# Fitting a nanobody to a bacterial STAS domain

The target, a bacterial STAS domain-containing protein: MGGGRKFQACIFREAQKEMNFLVERKGNFLVIIYNSEFIADDTSEIKRSVYDNFDVKEVILDISGVKLVSTPSLGALLSIHKHCIQYDKKLTLVGLSPYIKEIFALTKLVRVFNIKESVEEVLNEAKNESIDSESKKS

The starting nanobody: QVQLVESGGGLVQPRGSLRLSCAASGFTSLFLEVSWYRQAPGKEREMVSTINFLRNKTNYSDSVKGRFTISRDNAKNTVYLHMNSLKPEDTAVYYCNAKRGSLNPWGQGTQVTVSS

The two are predicted to dock like this:
């Protein structure tokens, strides 16, 4: 009698929990870690996460797991960018491989996106900027 | 650069218990997966336990199933290995490993010794 319940629960959980990214709040940042070699399928879910965290002004999207980008991939990233602009949020892309950096240079997307090396770099820069602002006096 | 720091190893009697900790030193980072490995003298490193945060899934080697539990403290960004019913064959250096995209750091290891 109990074996059927385990089997069904396992199937339902697997179908409902398959997302390609993790989200965590770090101070004033929403950090999104994308975990797939190709980005295109999670655009709506990523945008929902950004919207659901309405009070967070800064979004970091880590694509260090992405190995390949195509025209749909670039479109997905641009769509996330536009979504962030629409809600007055700053998007920073991090973790671009050397291959993807080259594609961004060739397509001039380096002029569209704020690109940094890592989540840690962005967080450290924000900390230093906060310190500098507190020390400024007229 | 992310560094992992293991702690909680030591000398313990058979059937005793230990809790190992794996924490990222100097950084707060999301990891997609954290694993514990161990290496006994003269043996190859072997997987002990894995926690995958994206899939919310744990895995254990057959030799530790039912005795060891892997867990995370989200507030501290720390992963634990709870070891119960320890046996002399669990004696090894225990290492943690974490994955996030291109980041795949290892700790330096912590010695666990089970003696009579």
């Amino acid at each position: 009698m109990g074996g059927g319940r385990k089997f069904q629960a396992c199937i339902f959980r697997e179908a409902q929990k398959e997302m390609n990214f993790l989200v965590e709040r770090k101070g004033n940042f929403l950090v999104i870690i994308y975990n797939s070699e190709f980005i295109a399928d999670d655009t709506s879910e990523i945008k929902r996460s950004v919207y659901d965290n309405f009070d967070v002004k800064e979004v970091i999207l880590d694509i260090s797991g992405v190995k390949l980008v195509s025209t749909p991939s670039l479109g997905a990233l641009l769509s996330i960018h536009k979504h962030c602009i629409q809600y007055d949020k700053k998007l920073t892309l991090v973790g671009l491989s050397p291959y993807i950096k080259e594609i961004f240079a060739l397509t001039k997307l380096v002029r569209v996106f704020n690109i940094k090396e890592s989540v840690e770099e962005v967080l450290n820069e924000a900390k230093n900027e906060s310190i500098d602002s507190e020390s400024k006096k007229s | 650069q992310v560094q992992l720091v293991e702690s909680g190893g030591g000398l313990v009697q058979p059937r005793g218990s230990l809790r190992l900790s794996c924490a990222a030193s100097g950084f707060t980072s999301l990891f997609l997966e954290v694993s514990w490995y161990r290496q006994a003298p003269g043996k190859e490193r072997e997987m002990v336990s894995t926690i995958n945060f994206l899939r919310n899934k744990t895995n254990y080697s057959d030799s530790v199933k039912g005795r060891f539990t892997i867990s995370r403290d989200n507030a501290k960004n720390t992963v634990y290995l709870h070891m119960n019913s320890l046996k002399p064959e669990d004696t090894a250096v225990y290492y943690c490993n974490a994955k996030r995209g291109s980041l795949n750091p290892w700790g330096q290891g912590t010695q666990v010794t089970v003696s009579s």

The site is a set of target strands carrying hydrophobic L22 and I33, bordered by acidic E18, E24, D62 and E120. All three nanobody CDR loops reach it. Numbering is sequential along each chain, not an antibody scheme, and mutations are always in the binder. Every structure and binding effect here comes from computation, not experiment.

## CDR2 and the patch around target L22

Trial 1 changes L to Y at position 54, where leucine rests on target F21, L22 and N35. With this mutation, predicted association deteriorates sharply. No reliable pose emerges, perhaps because tyrosine is too bulky here.

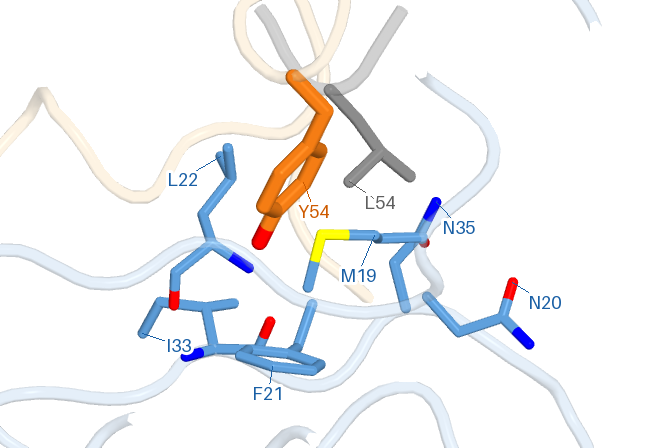
L to Y at 54, overlaid on the earlier pose near target F21, L22 and N35, with the old side chain gray, the new orange and target residues blue. Throughout, dashed lines are the polar contacts of just the one model drawn; the discussion ignores those that don't recur across predictions.

Trial 2 changes L to D at 32 and F to Y at 53. L32 lies against target L22, I33 and N35, while F53 grazes L22. The pair pushes predicted binding far downward, leaving no dependable placement. Burying a charge on that greasy patch is a plausible cause.

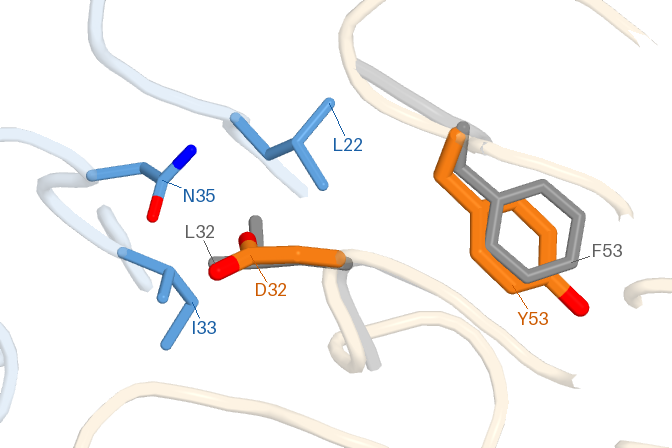
L to D at 32 and F to Y at 53, overlaid near target L22, I33 and N35.

Trial 3 changes S to A at 29, L to F at 54 and R to H at 55. S29 brushes target K26 and E120, and L54 covers F21 and L22. R55 forms a salt bridge with target E18 and a hydrogen bond to the M19 backbone. The modelled variant is a much weaker binder, with no settled pose. A ring at 54 is again suspect, but shares the blame.

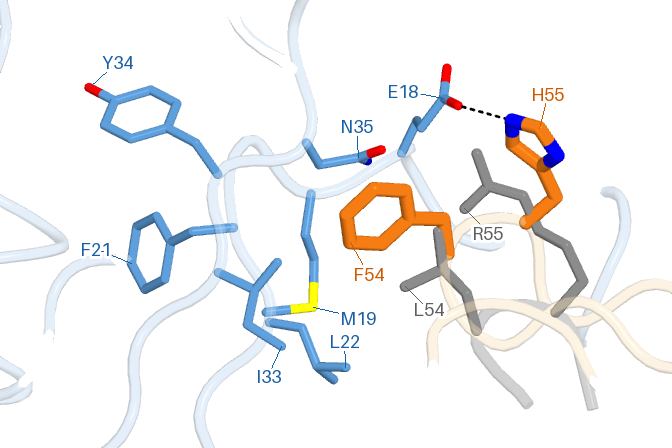
L to F at 54 and R to H at 55, near target E18, M19, F21 and L22.

Trial 4 changes F to G at 53, L to D at 54 and R to K at 55, the stretch facing target E18, M19, F21 and L22. Bearing these, the binder is predicted to bind far less strongly. Its position becomes uncertain, possibly because aspartate cannot replace leucine's hydrophobic contact.

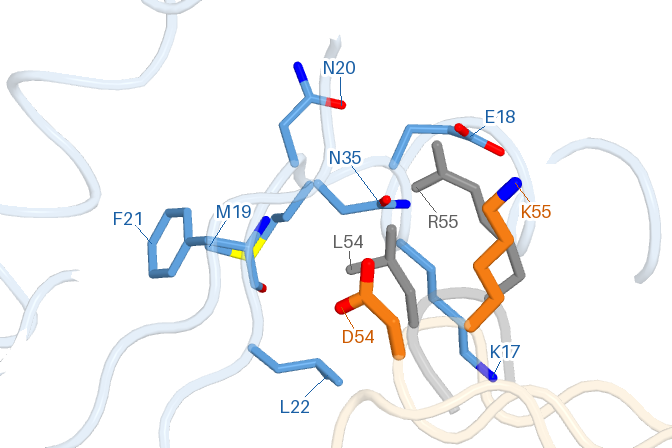
L to D at 54 and R to K at 55, overlaid near target E18, F21 and L22.

## CDR3's arginine and the neighboring loops

Trial 5 changes R to K at 100. The arginine lies on target I33 and forms salt bridges with D62 and E120. With lysine, computed association falls steeply and no credible pose remains. Charge alone seems insufficient; arginine's reach and broad hydrogen-bonding tip probably matter.

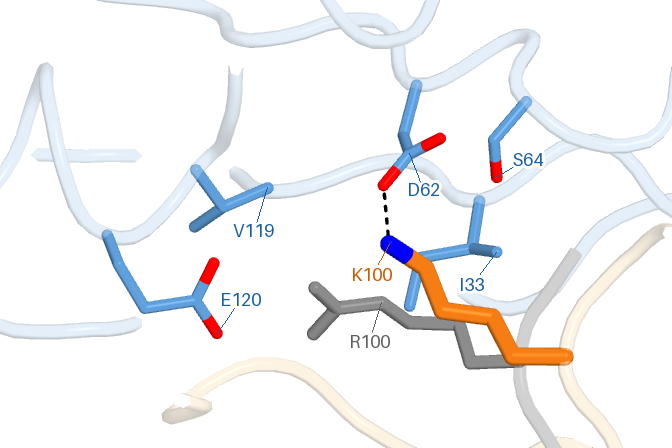
R to K at 100, near target I33, D62 and E120.

Trial 6 changes F to G at 27 and L to I at 32. F27 leans on target E120, and L32 on L22, I33 and N35. Together they push predicted binding upward, and both carry forward. G27 makes no lasting contact, while I32 keeps leucine's partners. The contacts don't explain the gain.

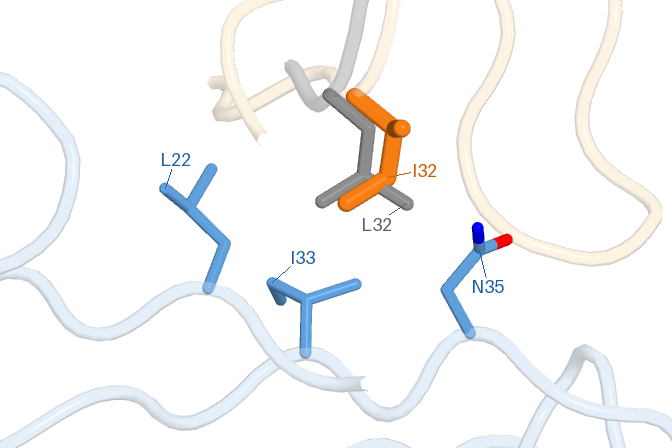
L to I at 32, near target L22, I33 and N35.

Trial 7 changes R to N at 100, the residue bridging target D62 and E120. The modelled variant binds far more weakly than the best design so far and finds no convincing pose. Short, neutral asparagine presumably cannot link the two acids.

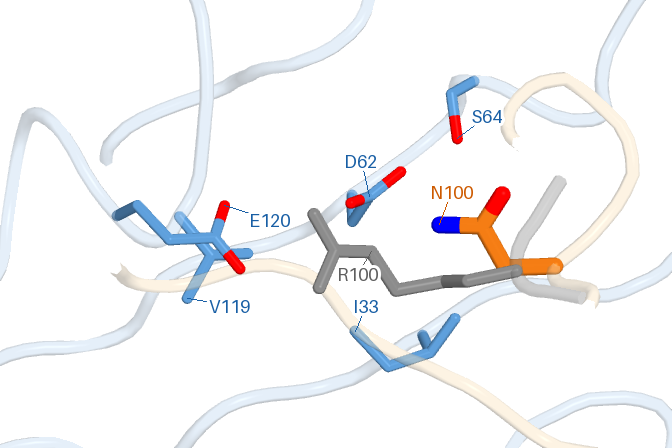
R to N at 100, overlaid near target D62 and E120.

Trial 8 changes F to N at 53, where the ring only skims target L22. Bearing asparagine, the binder is predicted to bind more strongly, and this mutation stays. N53 settles against L22 and the pose shifts. Binder S29 now touches target V119 and hydrogen bonds to E24 and, through its backbone, E120, while R100 loses its bridge to D62. The smaller side chain may let the nanobody reseat.

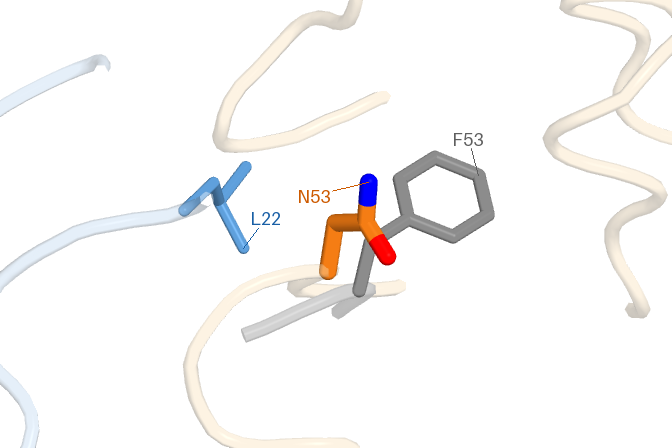
F to N at 53, beside target L22.

## CDR1 and the surface around target E24

Trial 9 changes S to D at 29, I to L at 32 and N to D at 53. S29 contacts target E24, V119 and E120, and the other two touch L22. With all three, predicted association drops sharply and the pose is unresolved. Extra negative charge may sit poorly on this acidic surface.

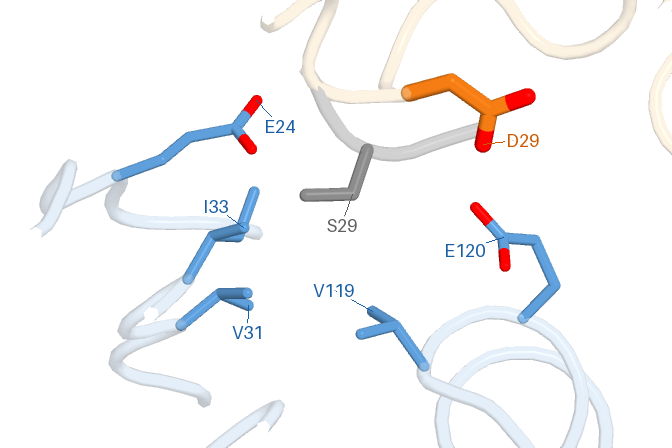
S to D at 29, overlaid near target E24, V119 and E120.

Trial 10 changes G to F at 27, N to Y at 53 and R to F at 55. G27 grazes target E120 and L123, N53 touches L22, and R55 hydrogen bonds to N20 and the M19 backbone. The set pushes predicted binding far downward, with no trustworthy pose. Three rings may crowd the interface, and phenylalanine cannot make arginine's hydrogen bonds.

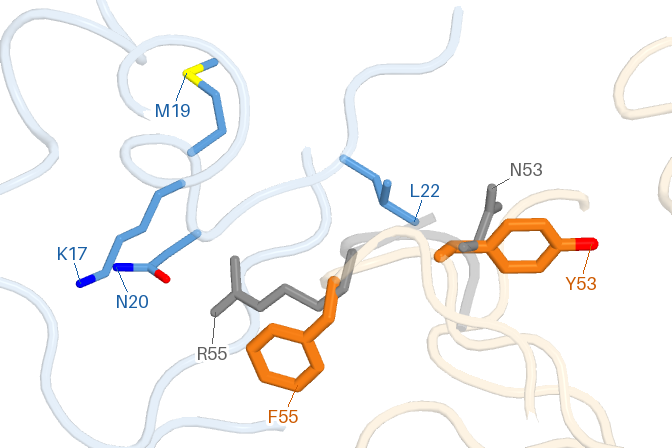
R to F at 55 and N to Y at 53, overlaid near target M19, N20 and L22.

Trial 11 changes only S to D at 29, the serine bonded to target E24 and E120. The modelled variant is a much weaker binder and lacks a clear pose. In this setting, the two glutamates probably repel aspartate.

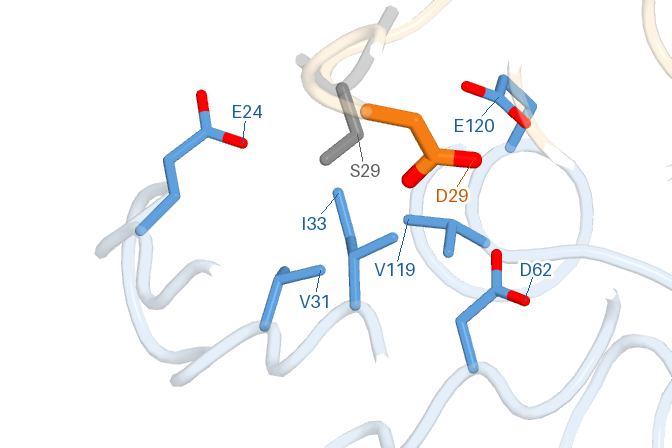
S to D at 29, overlaid near target E24 and E120.

Trial 12 changes L to Y at 30. The leucine touches target E24 and hydrogen bonds to it through its backbone. Bearing tyrosine, the binder is predicted to bind less strongly. Y30 reaches target E24, V31 and L123, and the pose shifts. Binder R100 regains target D62, but S29 loses E24, V119 and E120, apparently a poor trade.

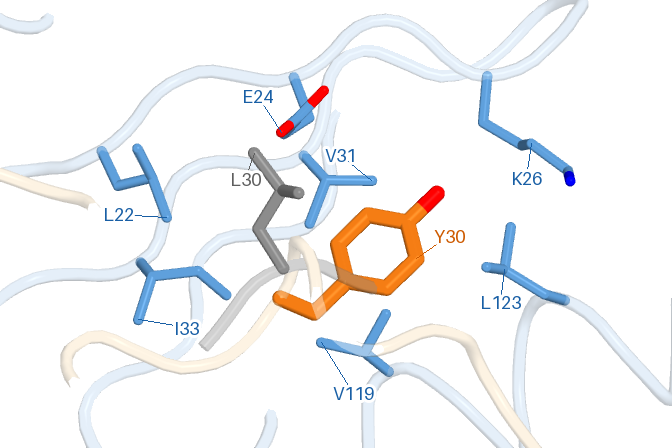
L to Y at 30, near target E24, V31 and L123.

Trial 13 changes G to F at 27, near target E120 and L123, and L to Y at 30, against E24. With both, computed association deteriorates greatly. F27 only brushes E120, while Y30 spreads over target E24, K26, V31 and I33. Binder L54 gains target M19, but V2 loses E120 and S29 loses V119 and E120. The drop exceeds that of tyrosine alone, suggesting that a ring at 27 is a burden here.

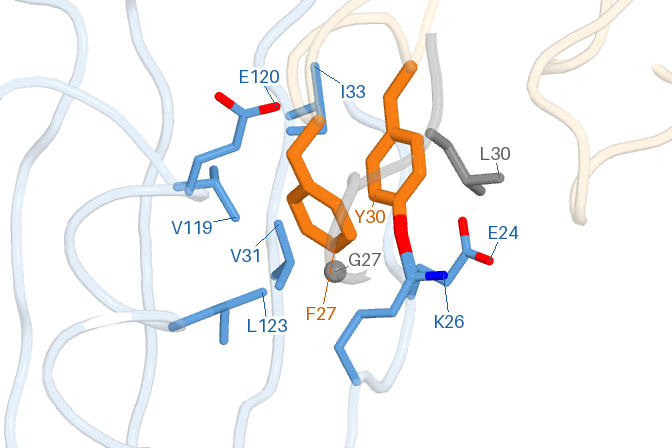
L to Y at 30 and G to F at 27, near target E24, V31 and E120.

## CDR1 and CDR3, between target K26 and S64

Trial 14 changes T to I at 28, S to D at 29 and S to Y at 102. T28's backbone hydrogen bonds to target K26, S29 contacts E24, V119 and E120, and S102 grazes S64. The trio pushes predicted binding upward, and all three are kept.

I28 has no steady partner. D29 remains near the like charge of target E24 but forms a salt bridge with K26. Y102 lies on target S64 and G95, hydrogen bonding to both backbones. Binder L30 trades its hydrogen bond for packing on target K26 and V31, and framework N77 bonds to K26. Since aspartate hurt the prediction alone, its companions seem to accommodate or outweigh it, though neither is tested separately.

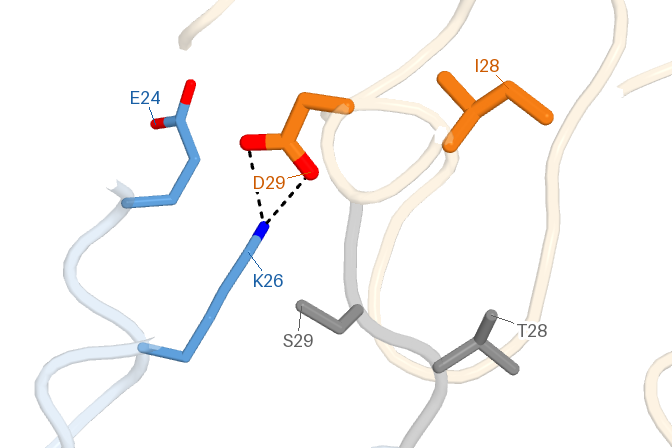
S to D at 29 and T to I at 28, near target E24 and K26, with the old binder overlaid on the new pose.

Trial 15 changes L to Y at 30, N to L at 53 and Y to R at 102. These residues cover target E24, K26 and V31; L22; and S64 and G95, respectively. The modelled variant is a far weaker binder, with no reliable placement. Tyrosine at 30 is a familiar suspect, and losing the ring at 102 may add to the cost.

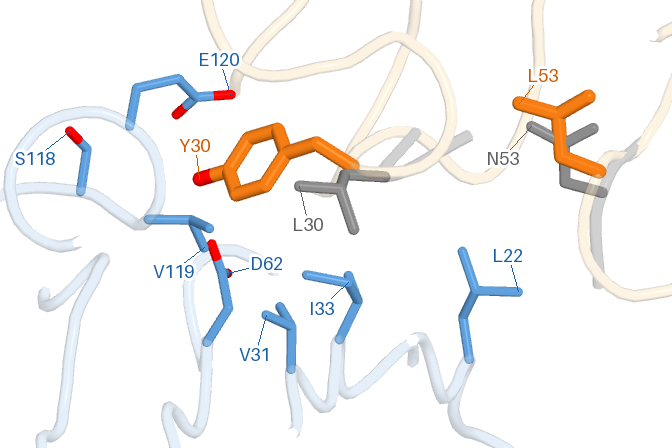
L to Y at 30 and N to L at 53, overlaid near target L22 and V31.

Trial 16 changes I to H at 32 and R to K at 100. I32 sits on target L22, I33 and N35, while R100 contacts I33, D62, S64 and E120. Bearing both, the binder is predicted to bind far less strongly, and its pose is uncertain. Lysine had that effect alone earlier, so histidine's share is unknown.

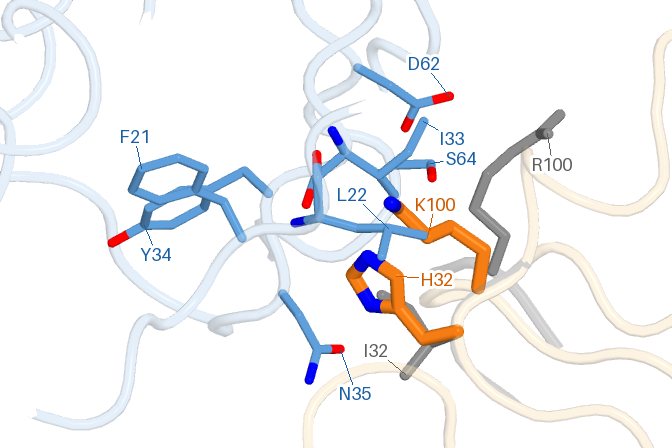
R to K at 100 and I to H at 32, overlaid near target L22, I33 and D62.

## What this target wants

The best design overall comes from trial 14, with G27, I28, D29, I32, N53 and Y102. Its predicted binding is far better than the starting nanobody's, and its interface is modelled with confidence.

Its sequence: QVQLVESGGGLVQPRGSLRLSCAASGGIDLFIEVSWYRQAPGKEREMVSTINNLRNKTNYSDSVKGRFTISRDNAKNTVYLHMNSLKPEDTAVYYCNAKRGYLNPWGQGTQVTVSS

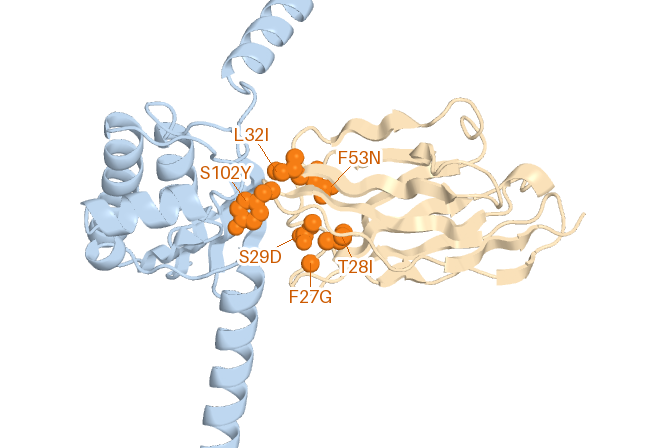
The final complex, with the target pale blue, the binder pale orange and side chains that differ from the start as orange spheres.

The predictions favor arginine at binder position 100, linking target D62 and E120. They favor branched aliphatic side chains at 30, 32 and 54, over target V31, I33, L22 and F21. Asparagine suits 53, and arginine at 55 bonds to the target M19 backbone, though it is never changed alone. Glycine at 27 and tyrosine at 102, the latter against target S64 and G95, each arrive as part of a favorable combination.

The predictions disfavor lysine or asparagine at 100, tyrosine at 30 or 54, and probably phenylalanine at 27. Aspartate at 29 depends on context: it is costly alone, yet pairs with target K26 when I28 and Y102 accompany it.